# Contacts Between a Minibinder and an EthD Domain Protein

The target is an EthD domain-containing protein from the leotiomyceta fungi; the sequence used may be a single domain of it.

Target sequence: MPANEDLIRVTAFIYRKPGISEAEFHHYWAEIHGPKMLELSVKYGVVEYRQYHTTPQAKAMLDAATKATGKECHACDGTAEMFVKDIKAYLSMTADREFVEAIVPDQLRFMDLDRLEFTVGYEYGVIAGSERVTEHTRRY

The site is largely helical. Tyr90, Phe99, Val100, Val104, Pro105 and Leu108, with nearby Leu113, Leu116 and Phe118, supply nonpolar surface. Lys17, Arg97, Glu101, Arg109 and Asp114 supply charge.

Starting binder, 70 residues: VTEDNLPLASRIGGGPGFRFEDQPIEDIDKEAEETKRQLKAMPAISEEDKQELYGIIDRKAERAKKKKAQ

The two are predicted to dock like this:
């Protein structure tokens, strides 16, 4: 399916909290932290929330071929992608009292808040289902 | 002037929209102390989590001051 190019994607780059294992980090994020975002996501109209888990096993698939050249995978332990129709929805969600009182403390259980960083942008589909995407919301 | 919860998650690293390095260097310590004061006033956050957040705030503020001084 083609990307939904009308949406804004906010990506957070996430690092594992010092002192927890890789397995504990990925499990907590996927199974415990992620579902806690449901209520706020519904409240503020988040269209989609995805997690990208850059596990050691995943990095090894590429690093084994490229390590000698110094072209290693980015060091983050994953990214979170939230898709919204309006950036104000995302910002209002992070300003909600429940986000500060419940979500941020839960972030402290598994991620390194010192290193959390964000990008914001749009999807641009090029190839989907073995075919070129020819219709786009934006020209670059 | 009034306390503003809007930037609190961002100031402590849980959300975007605020960076200490975007503040005048002479204001960074005041911003950090105000952020801690807002956290101290929130009974729903445990004391253990508050202490961890204070440490995060201090480290971010110190890094920003060092970067701006260079």
């Amino acid at each position: 399916m083609p990307a939904n190019e009308d949406l804004i994607r906010v990506t957070a780059f996430i690092y594992r909290k010092p002192g927890i294992s890789e397995a504990e980090f990925h499990h907590y994020w996927a199974e415990i932290h992620g579902p806690k975002m449901l209520e706020l996501s519904v409240k503020y109209g988040v269209v989609e929330y995805r997690q990208y888990h850059t596990t050691p096993q995943a990095k090894a698939m590429l690093d084994a071929a490229t390590k000698a050249t110094g072209k290693e995978c980015h060091a983050c332990d994953g990214t979170a992608e939230m898709f919204v129709k309006d950036i104000k929805a995302y910002l209002s969600m992070t300003a909600d009292r429940e986000f500060v009182e419940a979500i941020v403390p839960d972030q402290l259980r598994f991620m390194d808040l010192d290193r959390l960083e964000f990008t914001v942008g749009y999807e641009y589909g090029v190839i989907a289902g073995s075919e070129r995407v020819t219709e786009h919301t934006r020209r670059y | 002037v009034t306390e503003d919860n809007l930037p609190l998650a961002s100031r402590i690293g849980g959300g975007p929209g605020f960076r200490f390095e975007d503040q005048p260097i002479e204001d960074i310590d005041k911003e950090a102390e105000e952020t801690k004061r807002q956290l101290k006033a929130m009974p729903a956050i445990s004391e253990e989590d508050k202490q961890e957040l204070y440490g995060i705030i201090d480290r971010k503020a110190e890094r920003a001051k060092k970067k701006k001084a260079q």

The binder meets this site with its first and third helices and with loop residues. Below, residues numbered 90 and above belong to the target, as does Lys17; all others are the binder's. Structures and outcomes alike are computed predictions, not measurements. Each step alters the best design so far and is compared with it.

## Step 1: A9N

A9N is likely a wash. In the binder's first helix, Ala9 rests against the target's Phe99. Asparagine keeps that contact, reaches Thr94 and Val100, and hydrogen-bonds to the Thr94 backbone. The bond may only repay the cost of stripping water from the amide. The starting design stays.

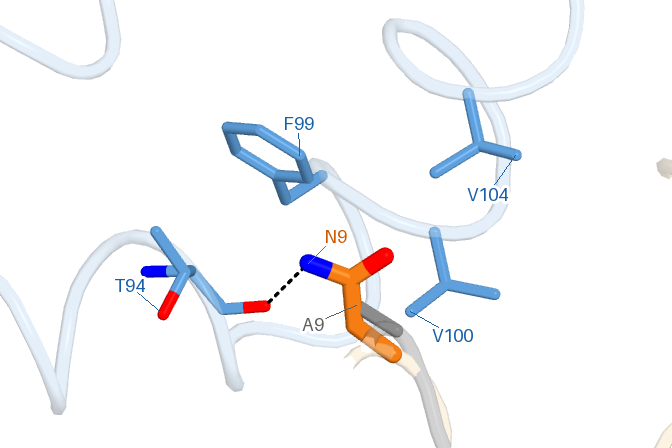
A9N beside the target's Thr94, Phe99, Val100 and Val104, with the old side chain gray, the new one orange and target residues blue. In every panel, a dashed line is a polar contact in that particular model; the text counts only contacts that most of the models share.

## Step 2: G14A

With G14A, the binder is predicted to bind more readily. Like the glycine, Ala14 only grazes the target's Phe99, Val104, Gln107, Leu113, Leu116 and Phe118, although Ala9 gains contact with Thr94. The methyl group may restrain a flexible loop or fill a little space over this mostly nonpolar patch. The change is carried forward.

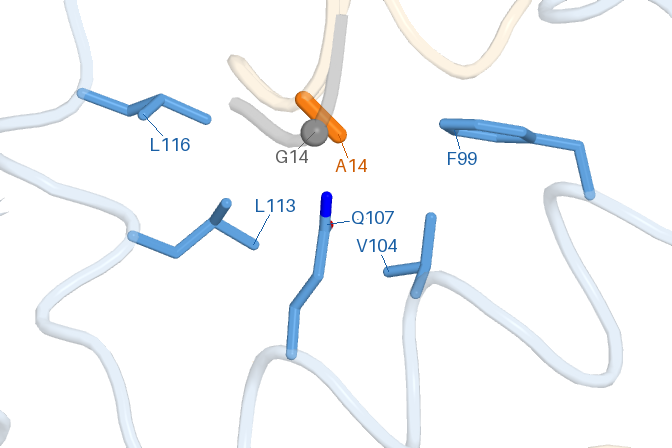
G14A with the target's Phe99, Val104, Gln107, Leu113 and Leu116.

## Step 3: D49W

The D49W mutant looks like a large step backward. Asp49, in the third helix, lies against the target's Leu108 and forms a salt bridge with Arg109. Tryptophan touches both, and Pro105 too, but cannot pair charges, and Leu53 loses contact with Val104. The added bulk seems a poor trade for the salt bridge, and Asp49 stays.

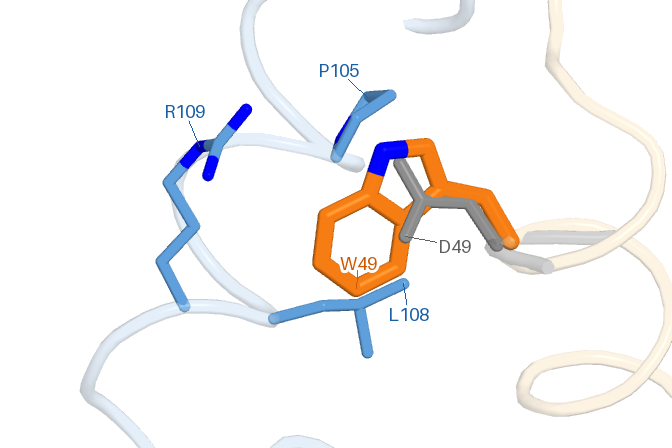
D49W with the target's Pro105, Leu108 and Arg109.

## Step 4: P16A/D49I

P16A/D49I is likely a setback. Ala16 preserves the loop proline's contacts with the target's Tyr90 and Phe118 and adds a hydrogen bond from its backbone to Tyr90, while Ala14 settles against Leu113. Ile49 meets Pro105 and Leu108 but gives up the Arg109 salt bridge. That loss echoes step 3, though removing proline's rigidity could also matter. Neither change is kept.

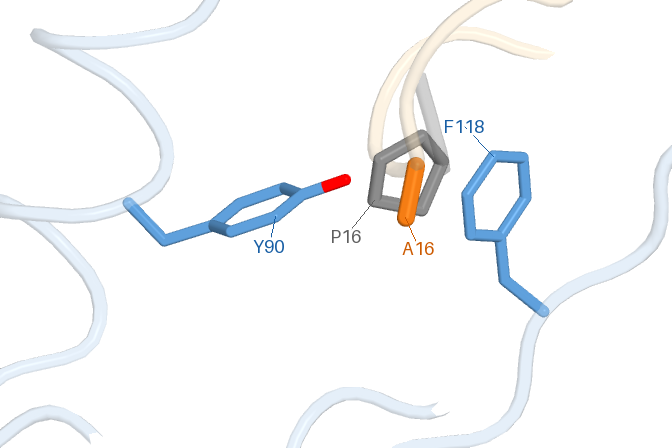
P16A with the target's Tyr90 and Phe118.

## Step 5: M42L/K60A

Carrying M42L/K60A, the binder is expected to bind more readily. Met42, in a loop, rests on the target's Arg97 and Val100; leucine merely brushes these and Glu101. Lys60, in the third helix, by now only grazes Asp114, and alanine makes no lasting contact. Meanwhile, Ile45 gains contact with Pro105. Shedding long, flexible side chains may help the binder seat itself, but this step cannot divide the credit. Both changes join G14A in the best design so far.

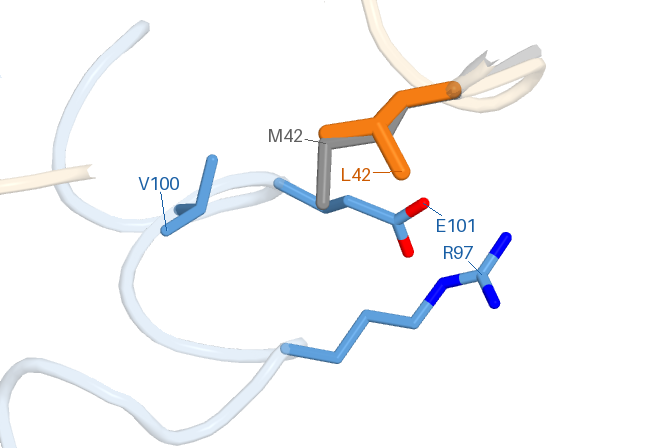
M42L with the target's Arg97, Val100 and Glu101.

## Step 6: A9N

On this new background, the A9N mutant looks like a step backward. Asparagine touches the target's Thr94 and Phe99, just as alanine does, without the hydrogen bond of step 1. An amide left without a partner could explain why the same change now carries a cost. Ala9 stays.

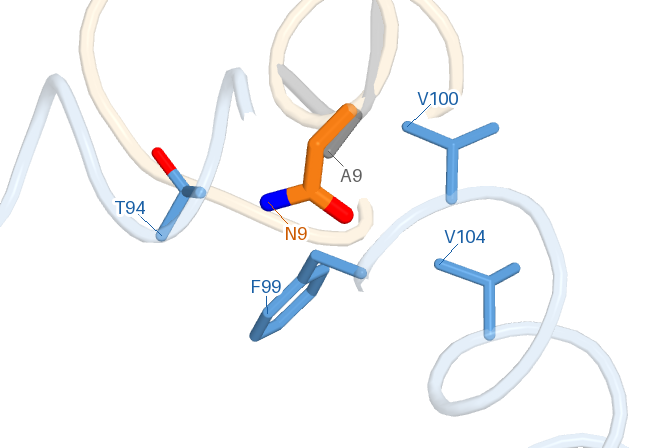
A9N with the target's Thr94, Phe99, Val100 and Val104.

## Step 7: P16S/R59V

P16S/R59V is likely a severe setback. Proline's close fit against the target's Tyr90 and Phe118 gives way to a serine that skims Thr94 and Phe118. In the third helix, Val59 touches Asp114, as Ile56 now does, but the arginine's salt bridge to it is gone. Either the lost aromatic contact or the lost charge pair could be responsible, and both changes are dropped.

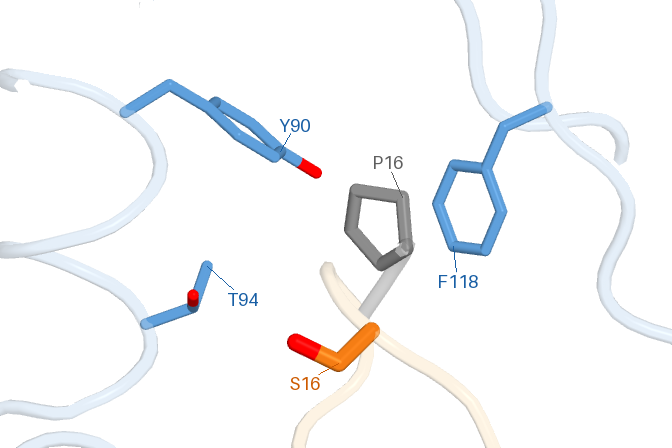
P16S with the target's Tyr90, Thr94 and Phe118.

## Step 8: A9N/A60K

With A9N/A60K, the binder is predicted to bind far less readily. Asn9 hydrogen-bonds to the target's Thr94, including its backbone, but loses alanine's contact with Phe99. The restored Lys60 bonds to the Asp114 backbone, which alanine does not reach. The drop exceeds that for A9N alone, suggesting that lysine adds a cost here despite its hydrogen bond. Both alanines stay.

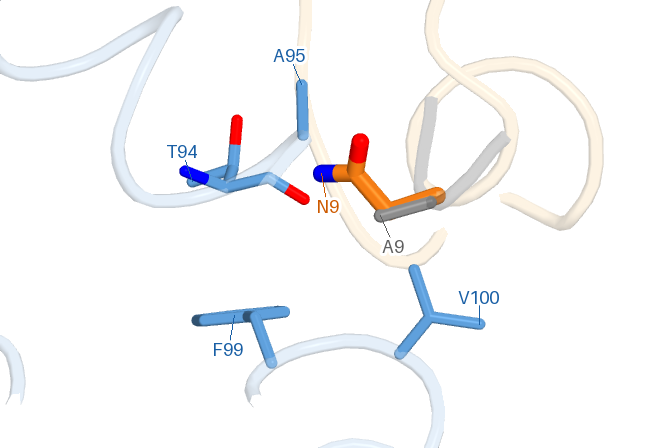
A9N with the target's Thr94, Ala95, Phe99 and Val100.

## Step 9: T2D

The T2D mutant looks like a wash. Position 2 lies in a loop at the binder's N-terminus, where neither threonine nor aspartate holds a contact with the target. The added charge presumably stays in solvent. The design is left as it is.

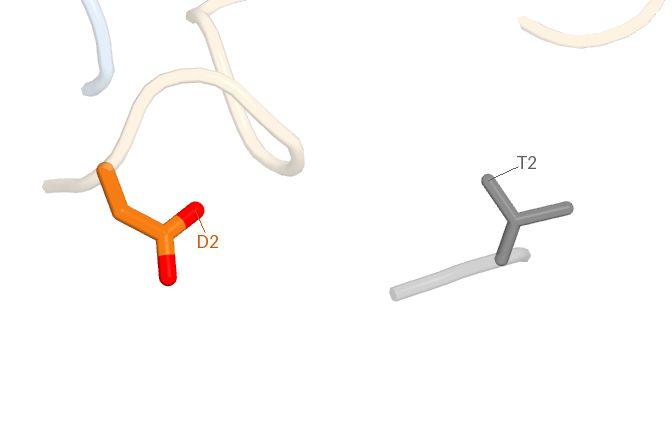
T2D, with the old binder laid onto the new pose and no target residue close enough to draw.

## Step 10: A44K

A44K is likely neutral. Ala44, in a loop, lies against the target's Glu101. Lysine keeps the contact and adds a hydrogen bond through its backbone, while Leu42 settles onto Arg97. No salt bridge forms despite the opposite charges, which may be why little is gained. Ala44 stays.

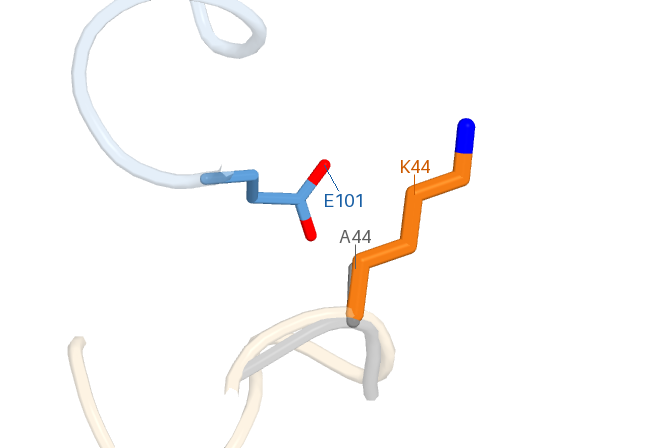
A44K with the target's Glu101.

## Step 11: A14L/L42D

Given A14L/L42D, the binder is expected to bind less readily. Leu14 firms up alanine's glancing contacts with the target's Val104, Leu113 and Leu116, and Arg63 gains a hydrogen bond to the Asp114 backbone. However, Asp42 replaces a lightly touching leucine with a negative charge beside Glu101, and Ile45 loses Val100 and Pro105. Repulsion is a plausible cause, but crowding by Leu14 cannot be excluded. Neither change is kept.

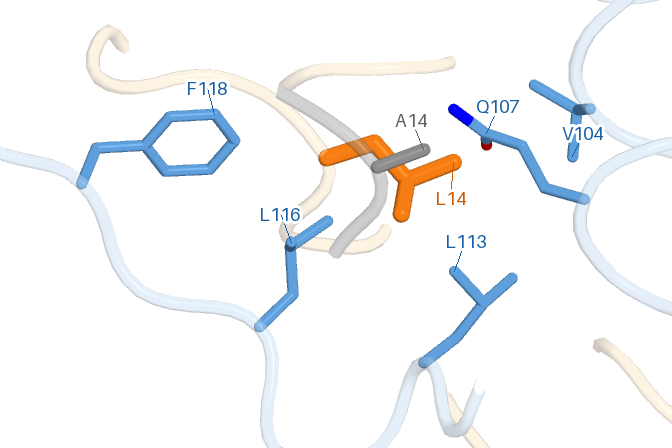
A14L with the target's Val104, Gln107, Leu113, Leu116 and Phe118.

## Step 12: L8E/R59P

The L8E/R59P mutant looks like a major step backward. Glu8 abandons the leucine's contact with the target's Val100, and Pro59 forfeits the Asp114 salt bridge. The binder shifts: Ile56 meets Asp114, while Ala9 leaves Thr94 and Phe99, and Pro16 leaves Tyr90. A charge suits a nonpolar contact poorly, and proline tends to disrupt a helix, so either change could contribute. Both are discarded.

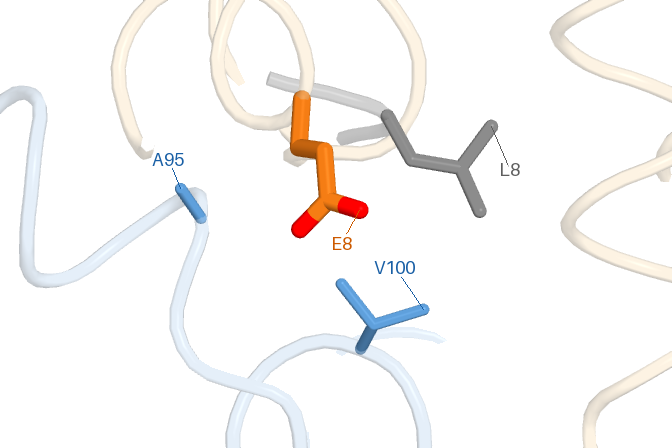
L8E with the target's Ala95 and Val100.

## Step 13: G15F

G15F is likely a setback. Gly15 only brushes the target's Phe118, whereas phenylalanine lies against Tyr90, Thr94, Phe99 and Phe118. These richer contacts do not explain the result. The loop may need a backbone shape that glycine adopts more easily, and Gly15 stays.

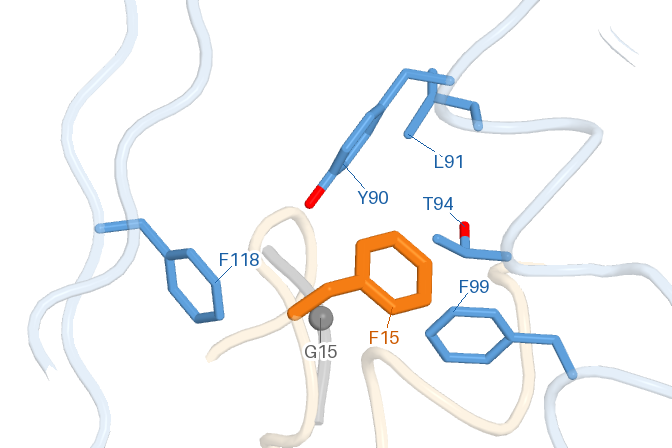
G15F with the target's Tyr90, Leu91, Thr94, Phe99 and Phe118.

## Step 14: R59M

With R59M, the binder is predicted to bind far less readily. Methionine is long and helix-friendly like arginine, but it is uncharged and makes no lasting target contact. Ile56 moves against the target's Asp114, evidently no substitute for the salt bridge. This single change points to that charge pair as important, and its loss could account for much of steps 7 and 12. Arg59 stays.

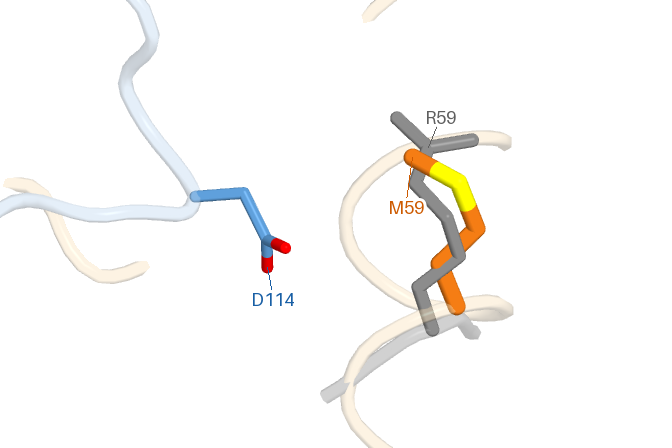
R59M with the target's Asp114.

## Step 15: I45A

The I45A mutant looks like a step backward. From its loop, Ile45 spans the target's Val100, Glu101 and Pro105; alanine is too short to hold any of them. Pro43 gains contact with Arg97, but this apparently cannot replace the surface that the branched side chain buries. Ile45 stays.

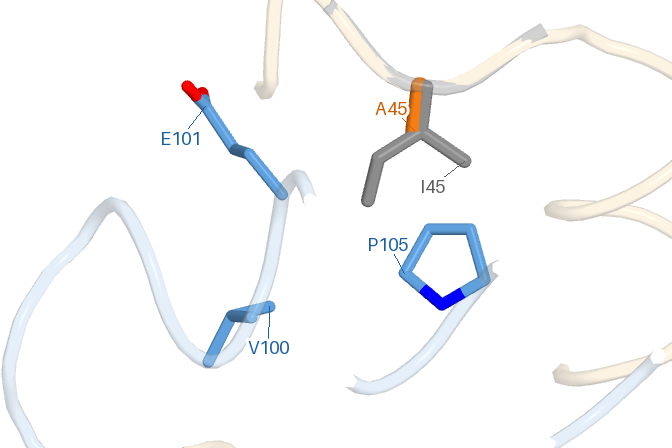
I45A with the target's Val100, Glu101 and Pro105.

## Step 16: A44S

A44S is likely a wash. Serine exchanges alanine's simple contact with the target's Glu101 for a hydrogen bond. As with lysine in step 10, a new bond here brings no clear benefit, perhaps because water serves the glutamate equally well. The change is not kept.

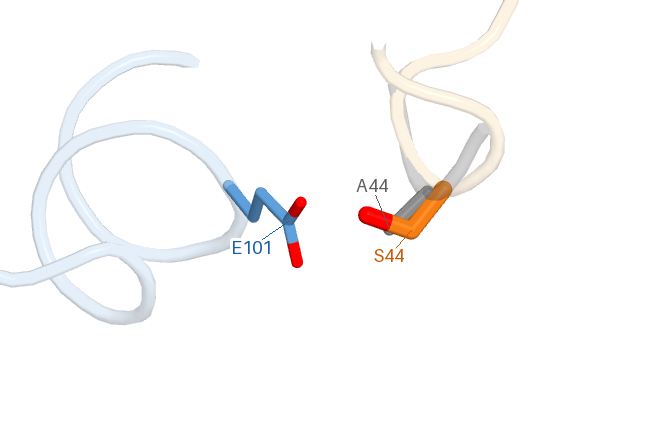
A44S with the target's Glu101.

## Step 17: I56V

With I56V, the binder is expected to bind about as before. Valine, one carbon smaller, maintains the third helix's contact with the target's Leu113. Arg63 loses its salt bridge to Asp114 at no evident cost, suggesting that it matters less than the one from Arg59. Ile56 stays.

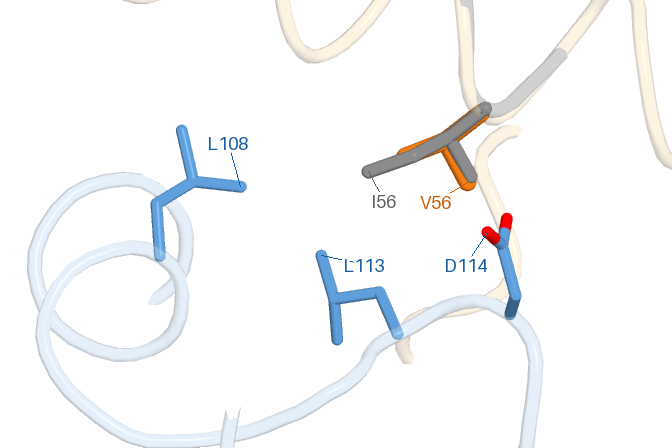
I56V with the target's Leu108, Leu113 and Asp114.

## Step 18: L8F/A44S

The L8F/A44S mutant looks like a step backward. Phe8 rests on the target's Val100 as leucine does, and Ser44 again hydrogen-bonds to Glu101, but Ile45 loses its own contact with Val100. Since A44S alone is neutral, phenylalanine is the likelier cause, perhaps by crowding a surface that positions 8 and 45 share. Neither change is kept.

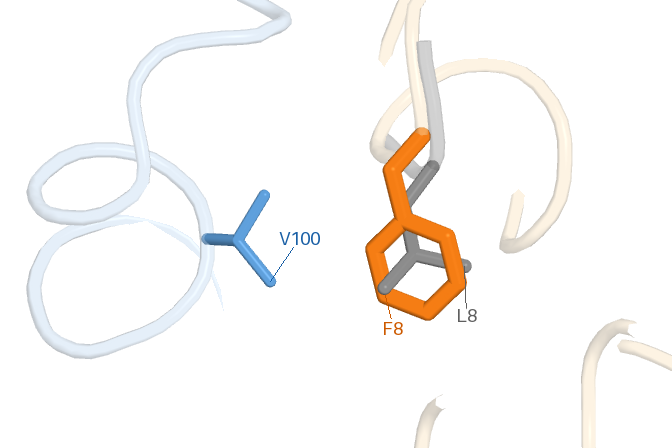
L8F with the target's Val100.

## The final design

The best design overall is that of step 5, carrying G14A/M42L/K60A. Its interface is modelled with confidence, and it is predicted to bind far better than the starting design.

Final sequence: VTEDNLPLASRIGAGPGFRFEDQPIEDIDKEAEETKRQLKALPAISEEDKQELYGIIDRAAERAKKKKAQ

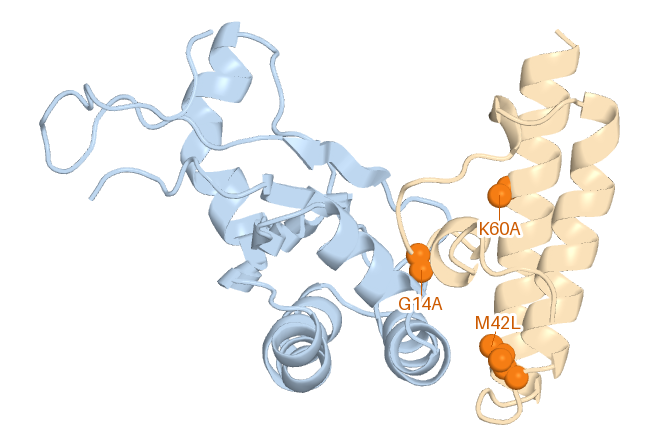
The final complex, with the target pale blue, the binder pale orange and side chains that differ from the start as orange spheres.

## What this target wants from a binder

The predictions favor a close nonpolar fit supported by specific charge pairs. The clearest requirement is a positive side chain at binder position 59, where arginine pairs with the target's Asp114. A negative one is favored at 49, where aspartate pairs with Arg109. Glu52 also pairs with the target's Lys17, though it is never varied.

For the nonpolar surface, the predictions favor medium-sized aliphatic side chains: Leu8 on Val100, Ile45 across Val100, Glu101 and Pro105, and isoleucine or valine at 56 on Leu113. Ile12 and Leu53, both untested, cover Val104. Pro16 lies against Tyr90 and Phe118, although its role is never isolated. Small residues are favored at Ala9, Ala14 and Gly15, as is the combination of Leu42 and Ala60. Positions 2 and 44 tolerate the polar replacements tried.

The predictions argue against trading the salt bridges at 49 and 59 for nonpolar side chains, trimming Ile45, or placing asparagine at 9. Aromatic rings at 15 and 49, and probably at 8, are also disfavored, and an acid at 42 beside the target's Glu101 is suspect. At this site, an extra contact or hydrogen bond does not by itself improve predicted binding.